# Designing a minibinder for a Cyanovirin-N domain

The surface covered by the binder is an exposed β-strand of the target, together with the loop that follows it. The target is a Cyanovirin-N domain-containing protein from Petromyces alliaceus, and the binder is a miniprotein of 68 residues. All structures and outcomes here are computed, with predictions standing in for binding measurements.

Target sequence: MRPVNLARAAMVTWALQFGSAVAAERTNWKVEVFLDDLCEQSTGVWIDNHKSGCERLDSLPDIRSIKATGDDLNARCGWNVFACENTECQKGWELQKDICLRVGVGDLKDAIKSYIVVETPCV

Starting binder sequence: MEVVIRQTLNVDGERREPELEVPLPPDASEAAIEAAVALARAYVRRNLERARAEAPGPVETTYEIYLQ

A model of the two together, with the target as the first chain:
Amino acid sequence: MRPVNLARAAMVTWALQFGSAVAAERTNWKVEVFLDDLCEQSTGVWIDNHKSGCERLDSLPDIRSIKATGDDLNARCGWNVFACENTECQKGWELQKDICLRVGVGDLKDAIKSYIVVETPCV
Amino acid sequence: MEVVIRQTLNVDGERREPELEVPLPPDASEAAIEAAVALARAYVRRNLERARAEAPGPVETTYEIYLQ
Repeated sequence: MRPVNLARAAMVTWALQFGSAVAAERTNWKVEVFLDDLCEQSTGVWIDNHKSGCERLDSLPDIRSIKATGDDLNARCGWNVFACENTECQKGWELQKDICLRVGVGDLKDAIKSYIVVETPCV
Repeated sequence: MEVVIRQTLNVDGERREPELEVPLPPDASEAAIEAAVALARAYVRRNLERARAEAPGPVETTYEIYLQ
């Protein structure tokens, strides 16, 4: 005569749900700024796993291009990066992951004067 | 050649590890190196100030600045 294990099956399902609830945090972002139009002559590199606040670039020579990298760029529960021609991070142009953004694209007419890294929603 | 800053902040138990690298020519002048270090120190100070503005509790930080 074989016992029925229905109660054990239900408890195992419940325990597995609790065991899989570990959330991953956002990975690092990296922002690099360049003196040339081709993202080749690097003059500053920032890396973090936290939003940046407005970072002013006016202590550097005129920045002509910028690139952002990281697994979580432009992703849900990740990061967006904006580059601005003013020092106040206003009316910024969004960087696309791994793509060099140079002056002369969109509303970026002169030097890039600031950037900001913001969190994207998780929902 | 570059000046590097690596910082650790503990903000209400949340660890942050911002990093800044300032590339320099291999023959950079002493003045150019000092400017890069000053920029790195300003970055460390700004990160601490922002963290304190965001958090009600204590903020702890350490950092290293070096030339490589």

The binder's third strand pairs with the target strand at V45 and I47, while its helix faces target W46, L60 and the loop from S52 to E55. Each mutant carries one edit and is compared with the running best, initially the starting design.

## The helix and the edge of the sheet

Computed for R50->V: much weaker binding to the target. From the binder's helix, R50 hydrogen-bonds to the backbone of target S52 and C54, lies against G53 and forms a salt bridge with E55. Valine is short and nonpolar, so it can supply neither the hydrogen bonds nor the charge, and the mutant has no reliably modelled position on the target.

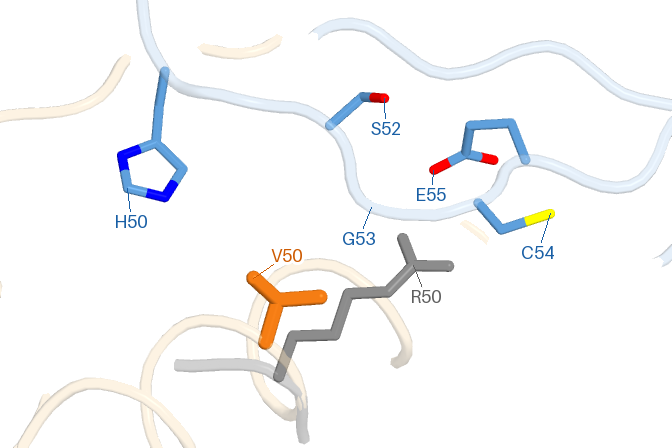
R50->V beside target S52, G53, C54 and E55, with the old side chain in gray, the new one in orange and target residues in blue. Throughout, dashed lines are the polar contacts of just the one model drawn; the text goes by what most predictions agree on, which may be fewer bonds.

Carrying E17->Y, the binder forms a predicted interaction that roughly matches that of the running best. Either side chain at this loop position only grazes target I47, D48 and N49, so there seems little to gain or lose. E17 stays.

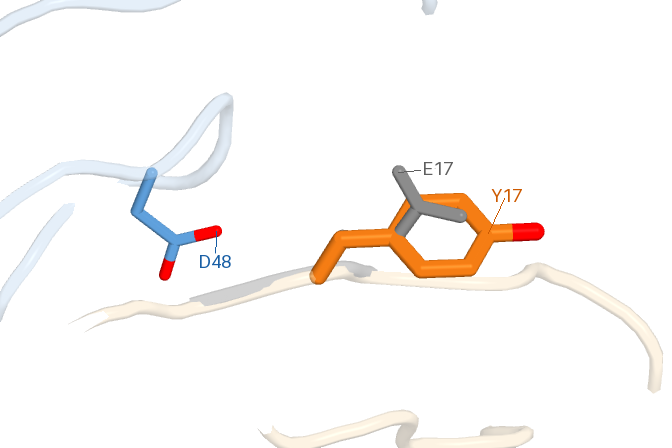
E17->Y near target D48.

As far as predicted binding goes, L39->F is beneficial. Leucine on the binder's helix rests against target L60; phenylalanine keeps that contact and also reaches W46. The larger ring probably fills the space between these hydrophobic residues more completely. This mutant becomes the running best.

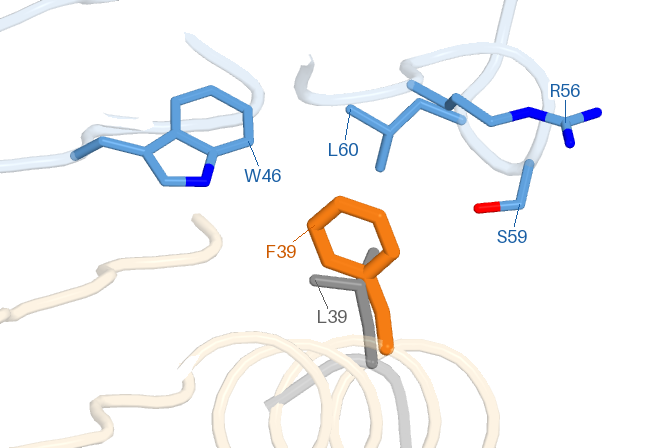
L39->F with target W46, R56, S59 and L60.

With R46->G, the binder likely ranks far below the running best. Binder R46 forms a salt bridge with target E55, which glycine cannot replace, and no dependable complex is predicted. Glycine may also loosen the helix.

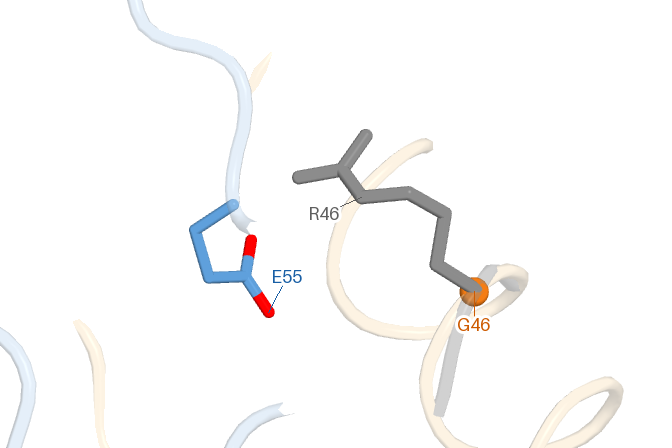
R46->G opposite target E55.

## The paired strand and its surroundings

On the matter of E21->L, predicted binding improves greatly. Both residues on the binder's third strand make a backbone hydrogen bond with target V45 and lie against it, so the contacts alone do not explain the gain. Plausibly, leucine suits this nonpolar neighbor better than a carboxylate, which is costly to shield from water. L21 joins F39 in the running best.

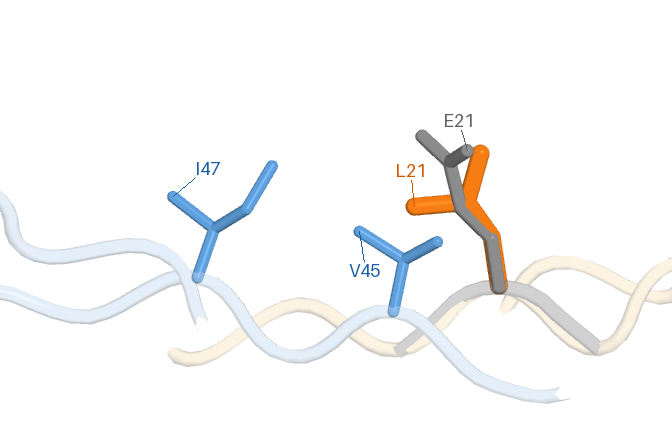
E21->L beside target V45 and I47.

P18->A in the binder: likely a far poorer binder than the running best. Proline, in the loop leading into the paired strand, sits against target D48, whereas alanine only brushes I47 and D48. Proline's ring may provide both a close fit and a backbone shape that positions the strand.

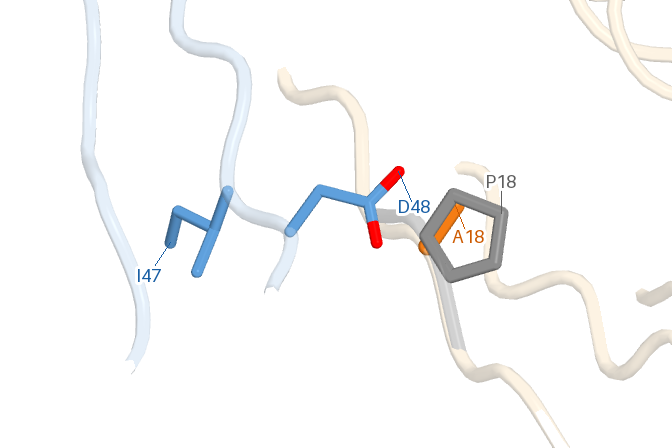
P18->A near target I47 and D48.

## Along the helix face

Computed for Y43->I: much weaker binding. The binder's tyrosine lies against target W46 and E55, and isoleucine scarcely reaches either. Hydrophobicity alone seems insufficient here; the length and flat face of the ring probably matter.

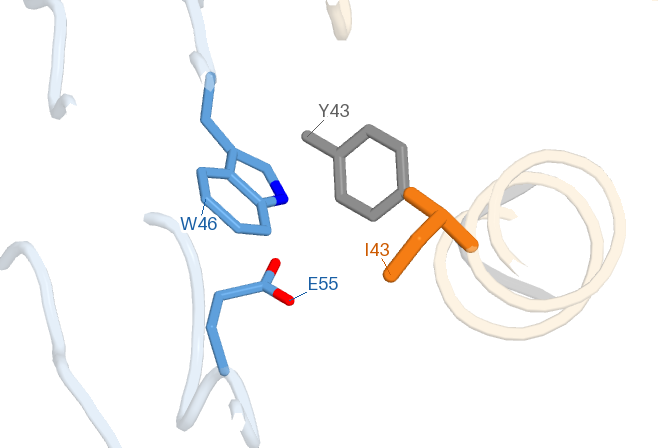
Y43->I with target W46 and E55.

Carrying R46->Y, the binder forms a predicted interaction far weaker than that of the running best. Tyrosine hydrogen-bonds to the backbone of target C54 and rests on E55, but the salt bridge is gone and the binder shifts. Binder R50 gains contact with target S52 and a hydrogen bond to the K51 backbone, while losing its bonds to C54 and E55. Together with the glycine mutant, this suggests that position 46 needs the positive charge facing E55.

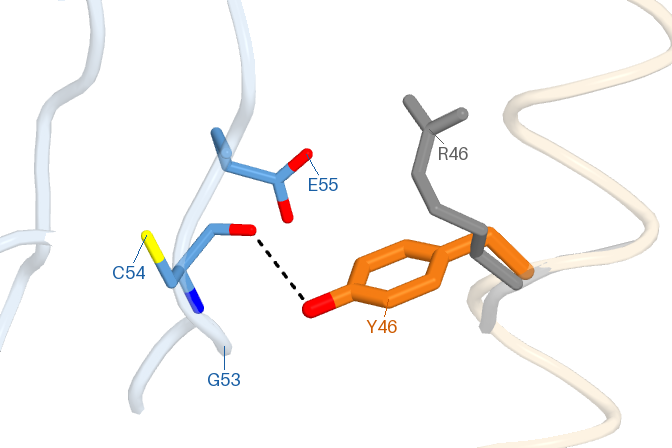
R46->Y beside target G53, C54 and E55.

As far as predicted binding goes, E54->L is detrimental. On the binder's helix, glutamate only skims target K51, and leucine skims H50 and K51. Meanwhile, binder R16 trades its hydrogen bond to target H50 for a salt bridge with D48. That exchange, or a lost attraction to K51, could account for the decline.

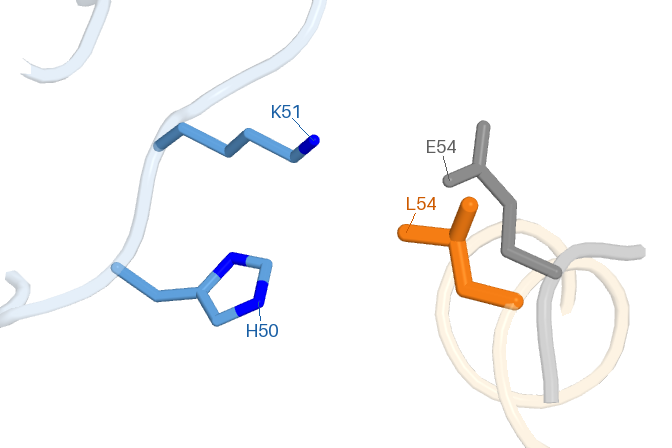
E54->L near target H50 and K51.

With R50->Y, the binder likely ranks far below the running best. Tyrosine preserves the contact with target G53 and the hydrogen bond to the C54 backbone, but loses the bond to S52 and the salt bridge with E55. A neutral hydroxyl apparently does only part of the work of arginine's charged, branched tip.

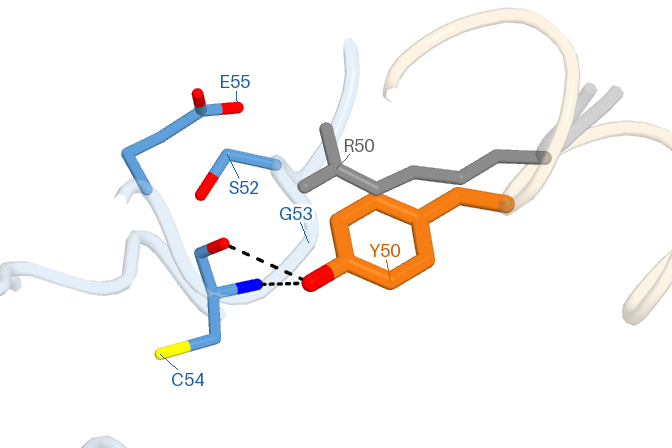
R50->Y against the target loop from S52 to E55.

## Around the tryptophan and the target loop

On the matter of L20->Q, predicted binding suffers badly. Both side chains on the binder's paired strand touch target W46, so the difference probably lies in their chemistry. Leucine offers the indole ring a nonpolar surface, while glutamine brings an amide that is costly to bury without hydrogen-bond partners.

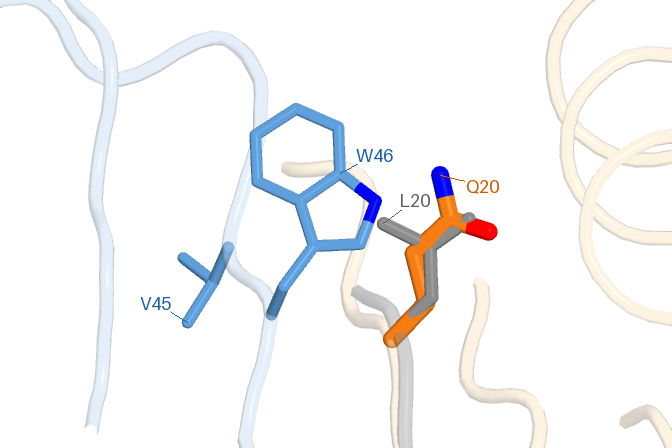
L20->Q beside target V45 and W46.

R50->I in the binder: likely a far poorer binder than the running best. Isoleucine makes only glancing contact with target S52 and G53. Binder R46 takes over the hydrogen bonds to the S52 and C54 backbone and settles against E55, yet this does not compensate. All three replacements at position 50 remove a positive charge, suggesting that this loop is best served by both arginines together.

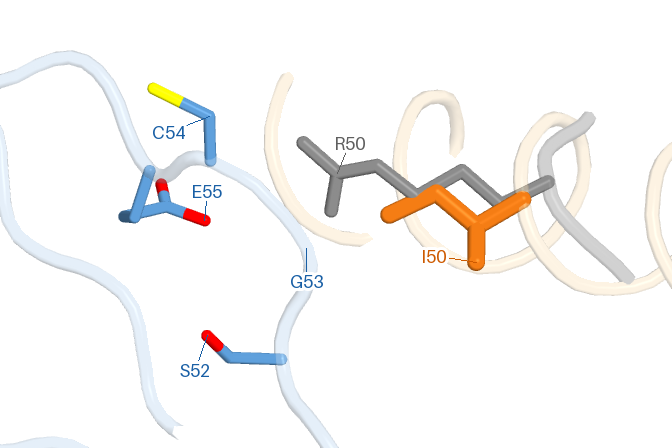
R50->I with target S52, G53, C54 and E55.

Computed for R16->Q: much weaker binding. Like arginine, glutamine on the binder's second strand hydrogen-bonds to target H50 and lies against it, so the contacts leave the drop unexplained. The loss of positive charge near target D48 is one possibility.

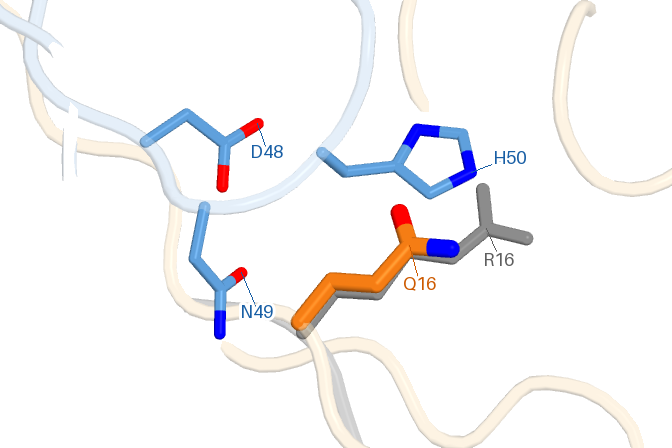
R16->Q near target D48, N49 and H50.

## The flanks and outer face of the sheet

Carrying P23->W, the binder forms a predicted interaction that about matches that of the running best. Proline on the paired strand touches target S42 and T43. Tryptophan extends the contact to G44 and V45 and adds hydrogen bonding to T43 through its backbone. However, binder E19 no longer rests on target I47, and binder R50 loses its hydrogen bond to C54. Gains and losses may cancel, and P23 stays.

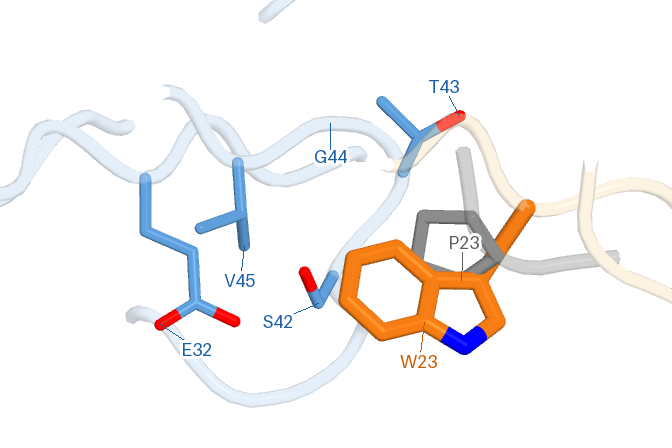
P23->W along target S42, T43, G44 and V45.

As far as predicted binding goes, E19->R is beneficial. Either residue makes a backbone hydrogen bond with target I47 and packs against it, so no new contact accounts for the improvement. Arginine's longer chain may cover I47 better, or its charge may suit the vicinity of target D48. R19 is carried forward with L21 and F39.

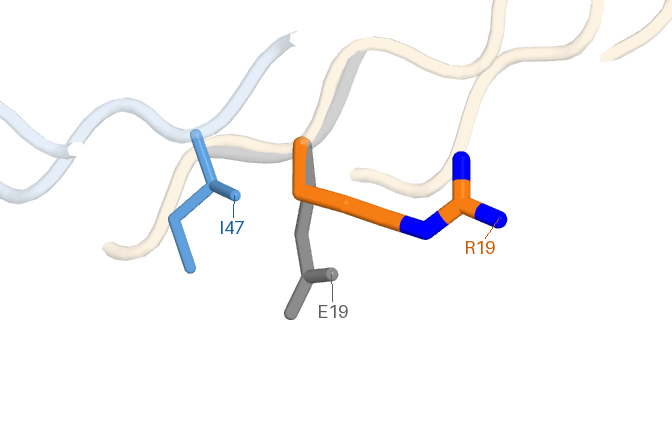
E19->R beside target I47.

With P18->Y, the binder likely ranks far below the running best. Proline fits against target D48, but with tyrosine the binder cannot be placed with confidence. Since both a smaller and a larger residue fare poorly, proline's particular shape and backbone restraint probably matter more than size.

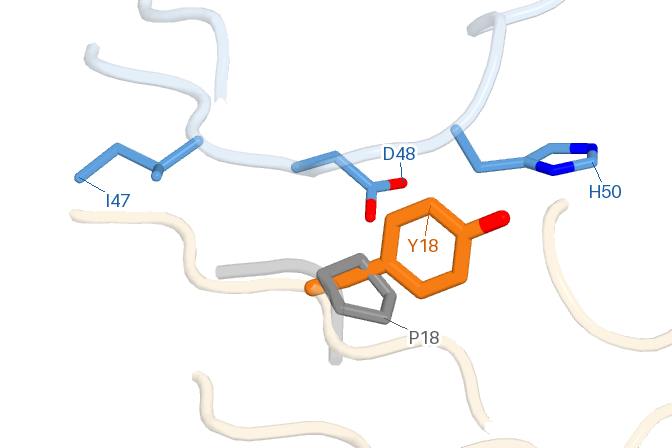
P18->Y laid onto the earlier design's pose, near target I47, D48 and H50.

On the matter of R15->Q, predicted binding is essentially unaffected. Neither residue at this position on the binder's second strand keeps a lasting contact with the target. The contrast with neighboring R16 suggests that an arginine's value depends on where it points. R15 stays.

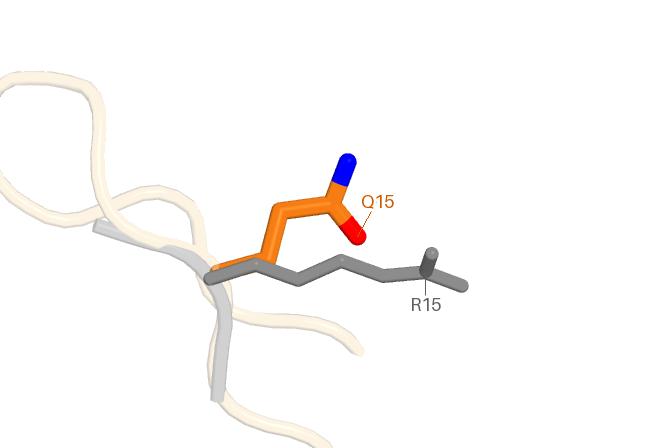
R15->Q, with no target residue close enough to be drawn.

E2->R in the binder: likely on par with the running best. This position on the first strand has no persistent target contact before or after the edit, which probably explains why even a charge reversal makes little difference. E2 stays.

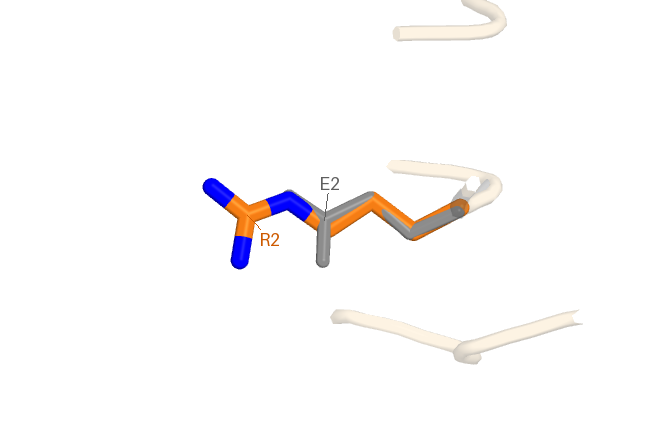
E2->R, with no target residue near enough to show.

## The whole interface

The best design overall carries L39->F, E21->L and E19->R. It is predicted to bind far better than the starting design, and its interface is modelled with confidence.

Final binder sequence: MEVVIRQTLNVDGERREPRLLVPLPPDASEAAIEAAVAFARAYVRRNLERARAEAPGPVETTYEIYLQ

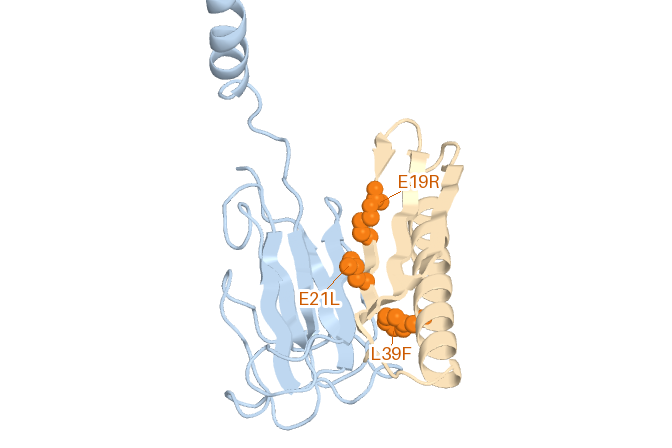
The final complex, with the target in pale blue, the binder in pale orange and the side chains changed by E19->R, E21->L and L39->F as orange spheres.

The predictions favor a binder that pairs its backbone with target V45 and I47, placing leucine at position 21 and arginine at 19 in preference to glutamates. Target W46 is best surrounded by nonpolar and aromatic side chains: binder L20, Y43 and F39, the last also covering target L60. The target loop from S52 to E55 calls for long, positively charged hydrogen-bond donors, supplied by binder R46 and R50. Binder R16 is favored against target H50, P18 against D48, and E54 over leucine near K51.

Binder positions 2, 15, 17 and 23 tolerate the edits tried, without a predicted benefit. The changes to avoid, by these predictions, are removing the charge at 16, 46 or 50, replacing the proline at 18, shortening the aromatic side chain at 43, and putting a polar residue at 20 against the target's tryptophan.